# Binder swaps against a Planctomycetota antibiotic biosynthesis monooxygenase

The target is antibiotic biosynthesis monooxygenase from a Planctomycetota bacterium.

Target sequence: MRIIIAEMKAAPGKRAQLIDLLNGMLEPSRMEPGCISYRYFFSSEDPDLVHFYEQWQNQAAIDEHFASDHFRDLGVRIPDLIISGPDIRIYDAAPVEPAIS

Starting minibinder: SALRRLINELKDELEDSEEGREIYNLMTEMVDLLNNNDDPEELEKIITSKSDELLKKSKKFAKKYKASDSFMVFIKFFVAKILGKVEEKLAQ

The two are predicted to dock like this:
Amino acid sequence: MRIIIAEMKAAPGKRAQLIDLLNGMLEPSRMEPGCISYRYFFSSEDPDLVHFYEQWQNQAAIDEHFASDHFRDLGVRIPDLIISGPDIRIYDAAPVEPAIS
Amino acid sequence: SALRRLINELKDELEDSEEGREIYNLMTEMVDLLNNNDDPEELEKIITSKSDELLKKSKKFAKKYKASDSFMVFIKFFVAKILGKVEEKLAQ
């Protein structure tokens, strides 16, 4: 399983437009066969700071996501709406066994 | 501009190698062509060809130098954005 964490900051006055764009990503991304979960959050300390949390089955699933039409449309629009990022980190991850019973 | 911001996000990764500087110069050249070419159909051909070159060079660079997880996303966003700008000029 792969985890993507992406961080970005909305440009001044662009938060509402950024929300509309990111909301448009949710259903198309979640409908991809390799998508396990896909959601974003705003920071409680900075209303313009966004984090995406994504779970993908494997690297091939991520490659398909990055090749998708909705990801390309994101690339056309998001650079005008943010002043930093996206800062992206990809982890190879699996659940760990509970140490406490 | 958004295109130049995307180039600037990559500058630190690109400046330390000849392959990286070549990518940086290609991206800068593409922005200059977009701003200075009056023929939208010729611009579309040139930018499409350079976008293919950019993607190929960037994939090789990312593999060779173990580029950051953001690197190819910034390249893909740059390509999507600049091709979108070309489409706007064709529609005029």

All structures and outcomes here are computed predictions, and real binding may differ.

## Round 1: swaps at Asp69, Val73, Lys76 and Phe77

The binder takes isoleucine in place of Asp69, alanine in place of Val73, glutamate in place of Lys76 and leucine in place of Phe77. Together they make predicted binding far weaker.

Originally, loop residue Asp69 lies against target strand residues Ile88 to Ile90, while the others, on helix 4, cover a hydrophobic patch including target Phe66, Phe71 and Ile78. The variant cannot be placed reliably. Smaller side chains may leave that patch underfilled, but no single swap can be blamed.

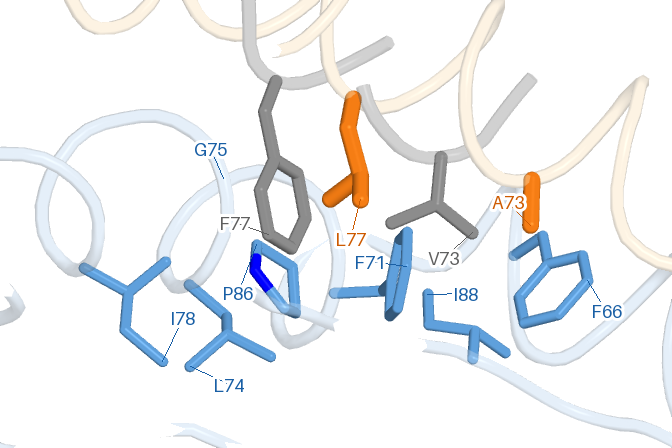
Leucine in place of Phe77 and alanine in place of Val73 near target Phe66, Phe71 and Ile88, with old side chains gray, new ones orange and target residues blue. These views use one predicted model apiece and draw its polar contacts as dashes; only those that persist from model to model count as bonds in the text.

## Round 2: swaps at Ala2, Leu6, Phe74 and Lys81

Relative to the running best, still the starting design, a binder with isoleucine in place of Ala2, tyrosine in place of Leu6, alanine in place of Phe74 and arginine in place of Lys81 is predicted to bind worse.

Both helix 1 swaps keep touching target Pro79, and Ile2 also reaches target Asp80. On helix 4, Ala74 gives up the ring's contact with target Gly85 and Pro86, while Arg81 keeps the salt bridge to target Asp80 but stops packing against target Val76. The lost packing may outweigh the gain.

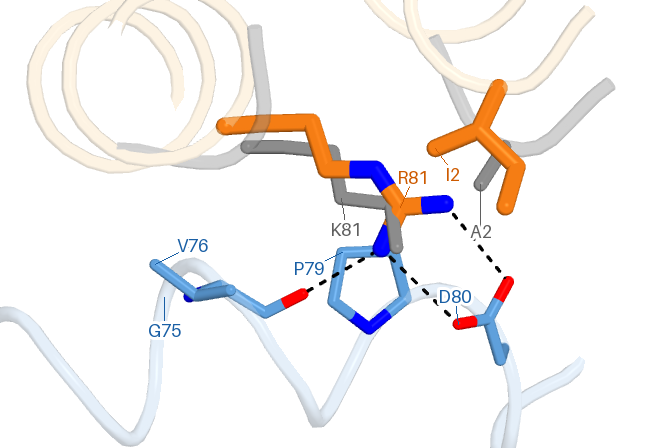
Arginine in place of Lys81 and isoleucine in place of Ala2, near target Val76, Pro79 and Asp80.

## Round 3: proline in place of Ala80

With proline in place of Ala80, the binder's modelled affinity moves downward. Either residue touches target Arg72 and Gly75, but binder Ser70 loses its hydrogen bond to the backbone of target Pro86. Proline cannot donate a helical hydrogen bond, so it plausibly distorts helix 4.

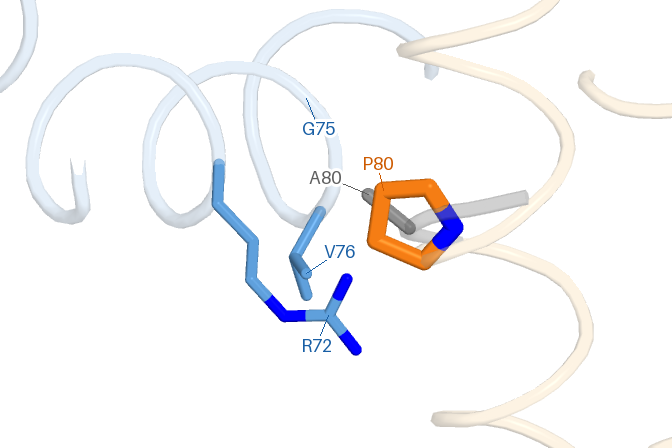
Proline in place of Ala80, beside target Arg72, Gly75 and Val76.

## Round 4: swaps at Ala2, Ser70, Lys76 and Phe77

Glutamine in place of Ala2, asparagine in place of Ser70, valine in place of Lys76 and tryptophan in place of Phe77 make expected binding much weaker. Binder Ser70 originally hydrogen-bonds to the target backbone at Pro86 and Ile88, which a longer side chain might disrupt. No trustworthy bound arrangement emerges, however, so the cause stays open.

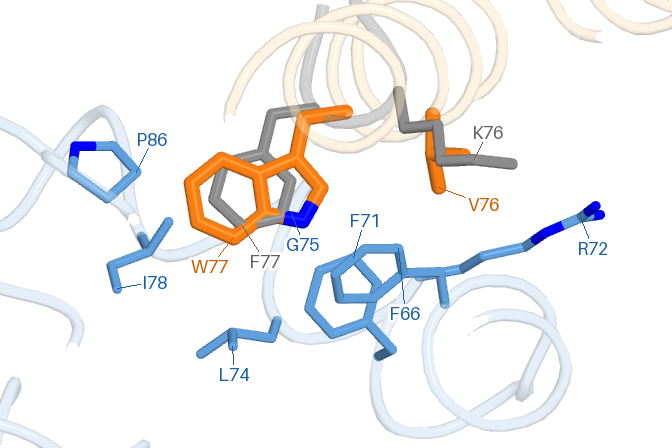
Tryptophan in place of Phe77 and valine in place of Lys76, near target Phe66, Phe71 and Ile78.

## Round 5: valine in place of Ala2

Relative to the running best, valine in place of Ala2 is predicted to bind worse. Valine keeps target Pro79 and adds Asp80, and binder Arg5 gains a hydrogen bond to the backbone of target Ile82. These gains do not explain the decline. Perhaps a branched, greasy group suits this helix start beside an acidic residue poorly.

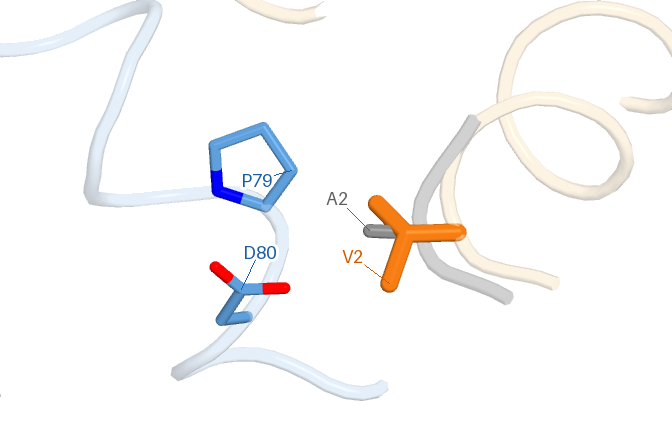
Valine in place of Ala2, beside target Pro79 and Asp80.

## Round 6: isoleucine in place of Leu6

With isoleucine in place of Leu6, computed affinity hardly moves. Both isomers rest against target Pro79 from helix 1, suggesting that this contact tolerates either branching pattern. The binder keeps leucine.

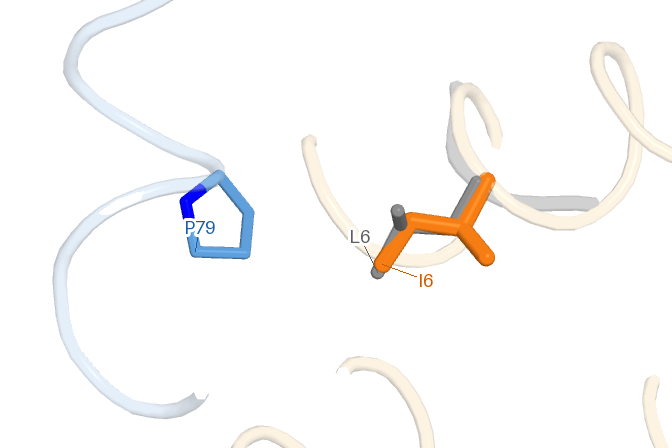
Isoleucine in place of Leu6, beside target Pro79.

## Round 7: tryptophan in place of Phe77

Tryptophan in place of Phe77 makes predicted binding about the same. Both rings nestle among target Phe71, Leu74, Gly75, Ile78 and Pro86, so this pocket apparently accepts a larger aromatic. Tryptophan alone is therefore unlikely to explain round 4. Phenylalanine stays.

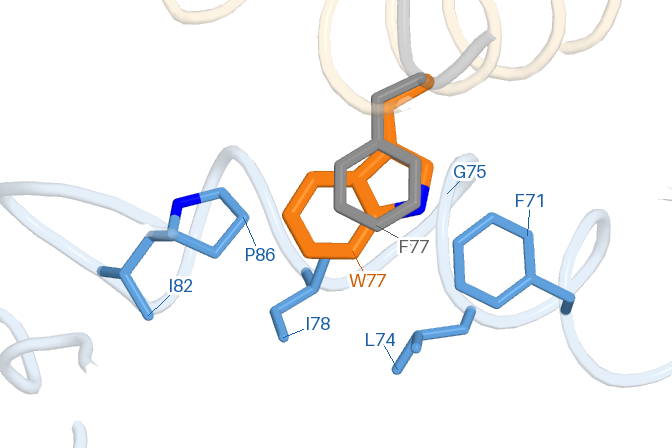
Tryptophan in place of Phe77, among target Phe71, Leu74, Ile78 and Pro86.

## Round 8: glutamate in place of Lys76

Compared with the running best, glutamate in place of Lys76 is expected to bind worse. Lysine lies against target Phe66, whereas glutamate finds no lasting partner. Binder Ser70 also loses its bond to target Pro86, and binder Ala80 leaves target Arg72. A shorter, negative side chain is probably a poor neighbor for the aromatic ring.

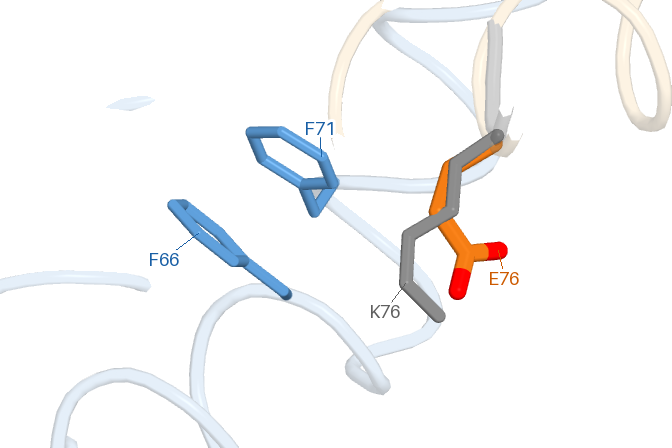
Glutamate in place of Lys76, near target Phe66 and Phe71.

## Round 9: swaps at Glu9, Asp69, Phe77 and Ala80

With asparagine in place of Glu9, tyrosine in place of Asp69, methionine in place of Phe77 and valine in place of Ala80, modelled affinity drops sharply. Binder Glu9, on helix 1, originally only grazes target Ser84 and Gly85, while the others sit in the interface. The variant has no dependable docked position. Losing the ring at 77 is one possible cause among several.

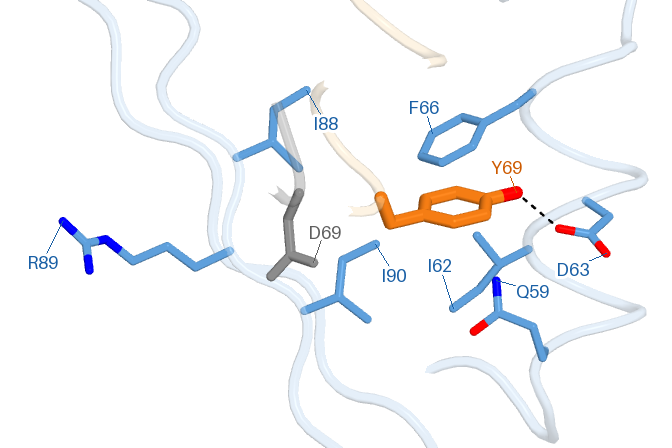
Tyrosine in place of Asp69, near target Gln59, Phe66, Ile88 and Ile90.

## Round 10: tyrosine in place of Phe77

Tyrosine in place of Phe77 makes predicted binding far weaker. The ring keeps most of its neighbors but loses target Leu74. Since tryptophan is tolerated, bulk alone is an unlikely cause. More probably, the hydroxyl is costly to bury in this nonpolar pocket.

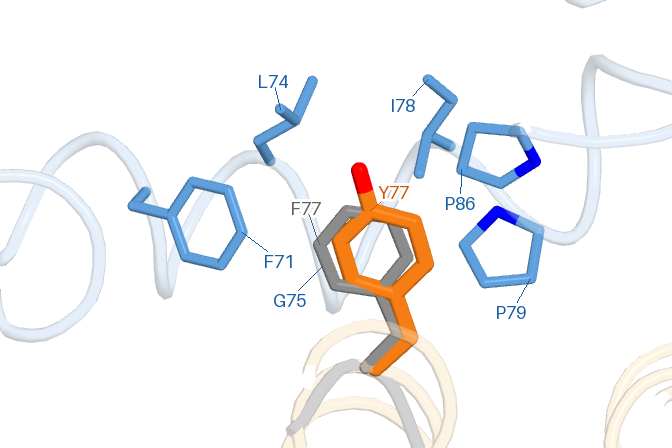
Tyrosine in place of Phe77, among target Phe71, Leu74, Ile78 and Pro86.

## Round 11: histidine in place of Lys76

Relative to the running best, histidine in place of Lys76 is predicted to bind worse. It retains target Phe66 and adds Phe71, so the contacts do not explain the result. Taken with round 8, this suggests that lysine's length or positive charge matters.

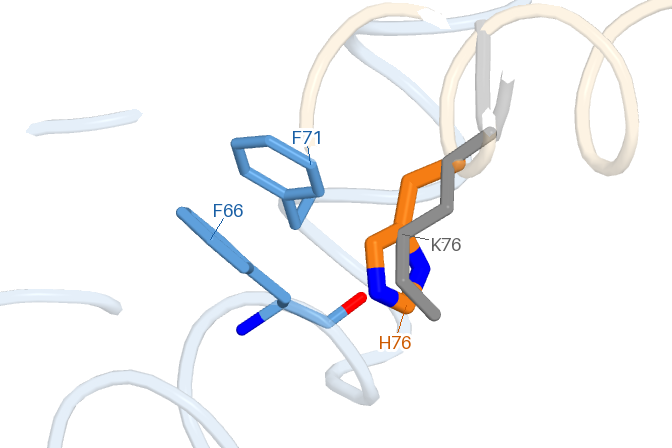
Histidine in place of Lys76, beside target Phe66 and Phe71.

## Round 12: swaps at Ala2, Ile7, Asp69 and Phe74

With glycine in place of Ala2, threonine in place of Ile7, proline in place of Asp69 and lysine in place of Phe74, computed affinity moves upward. This becomes the running best.

Binder Lys74 preserves the packing against target Gly85 and Pro86 and adds a salt bridge to target Asp87. Gly2 trades contact with target Pro79 for a backbone hydrogen bond to target Asp80. Pro69 stays against target Ile88 and Ile90, but gives up target Arg89 and the hydrogen bond to Ile90. Position 7 makes no stable target contact either way.

Binder Arg5 gains a hydrogen bond to target Ile82's backbone and contact with Ile83, while binder Ser70 loses its bond to target Pro86. The new polar pairings may help, but no swap is tested separately.

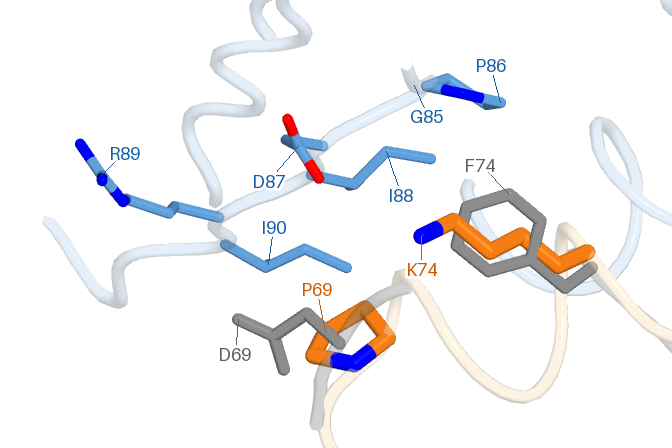
Proline in place of Asp69 and lysine in place of Phe74, along target Gly85 to Ile90.

## Round 13: glycine in place of Asp38

Glycine in place of Asp38 makes essentially no difference to expected binding. Neither residue engages the target from this binder loop, which likely explains it. The swap is not kept.

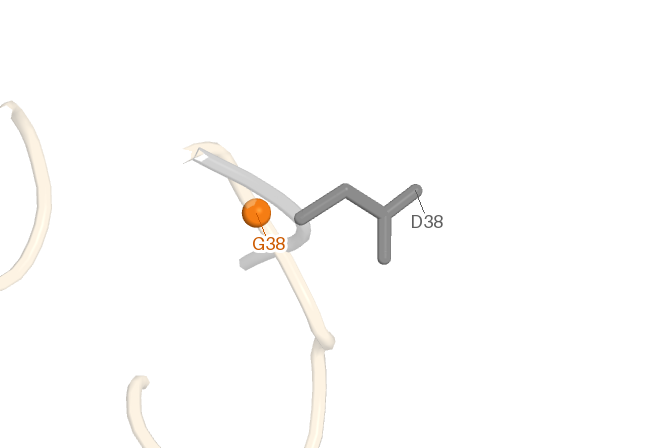
Glycine in place of Asp38, with no target residue close enough to show.

## Round 14: proline in place of Ala80

Relative to the updated running best, proline in place of Ala80 is predicted to bind worse. Alanine here touches target Arg72, Gly75 and Val76, and proline retains only Arg72. Gains elsewhere, including a salt bridge from binder Lys85 to target Asp80, apparently cannot compensate. As in round 3, helix strain is plausible.

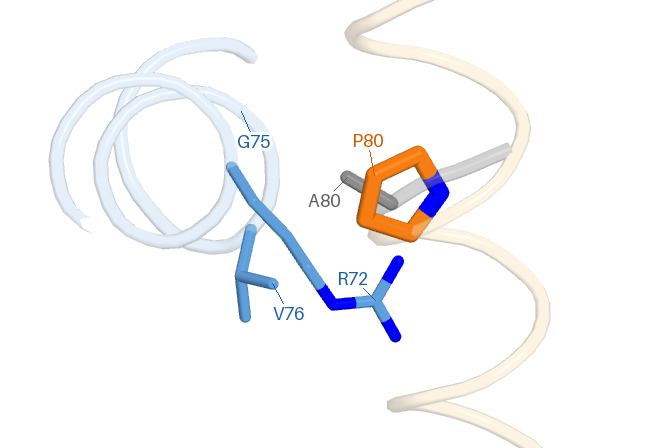
Proline in place of Ala80, near target Arg72, Gly75 and Val76.

## Round 15: histidine in place of Lys81

With histidine in place of Lys81, modelled affinity rises, and the swap joins the running best. Histidine keeps the hydrogen bond to target Val76's backbone and the contact with target Pro79, though it stops packing against Val76. It also lies against target Asp80, replacing lysine's salt bridge with a hydrogen bond.

Binder Lys85 now supplies that bridge, so fuller engagement of Asp80 may explain the gain. Binder Glu9 also bonds to target Gly85's backbone, though it sits near the like charge of target Asp87. Both changes appear in round 14 too, so they seem insufficient alone.

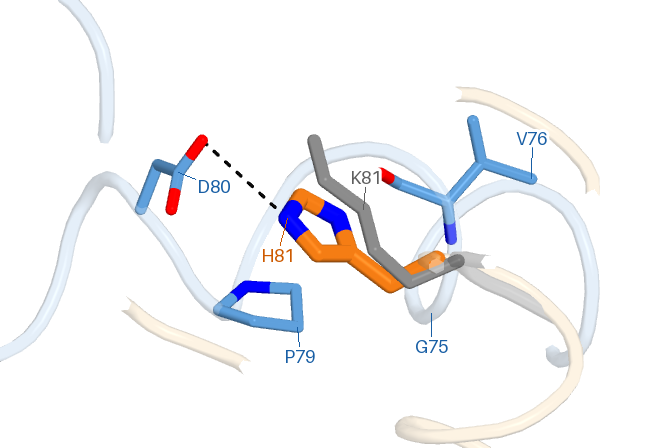
Histidine in place of Lys81, beside target Val76, Pro79 and Asp80.

## Round 16: tyrosine in place of Pro69

Tyrosine in place of Pro69 leaves predicted binding about the same. On the target, it keeps Ile90, exchanges Ile88 for Phe66 and hydrogen-bonds to Gln59. The gains and losses seem to cancel, and proline stays.

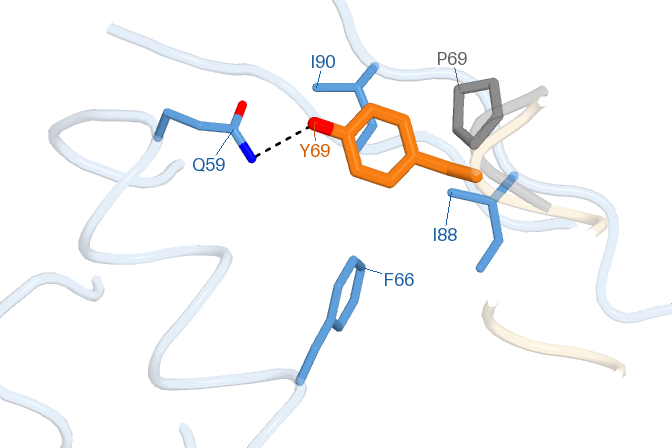
Tyrosine in place of Pro69, near target Gln59, Phe66, Ile88 and Ile90.

## What this target wants from a binder

The overall best comes from round 15 and carries Gly2, Thr7, Pro69, Lys74 and His81. It is predicted to bind far better than the start, with a confidently modelled interface.

Final sequence: SGLRRLTNELKDELEDSEEGREIYNLMTEMVDLLNNNDDPEELEKIITSKSDELLKKSKKFAKKYKASPSFMVKIKFFVAHILGKVEEKLAQ

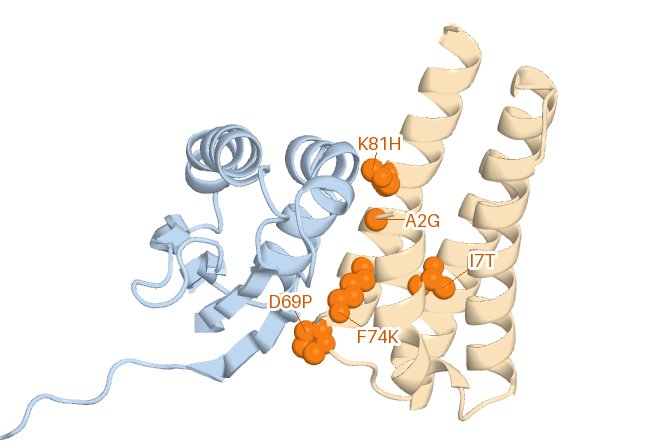
The final complex, with the target pale blue, the binder pale orange and side chains that differ from the start as orange spheres.

The predictions favor a hydrophobic center on binder helix 4: phenylalanine or tryptophan at 77, with Val73 beside it against target Phe66, Phe71 and Ile88. They prefer lysine at 76 and alanine at 80.

Around that center, they favor His81 with Lys85 at target Asp80, and hydrogen bonds from binder Arg5 and Ser70 to the target backbone. Lysine at 74, facing target Asp87, and glycine at 2 are supported only as part of a combined swap. Position 6 accepts leucine or isoleucine, and 69 accepts proline or tyrosine.

In the binder, the predictions argue against tyrosine at 77, proline at 80, glutamate or histidine at 76, and valine at 2. Extra contacts alone do not guarantee better predicted binding.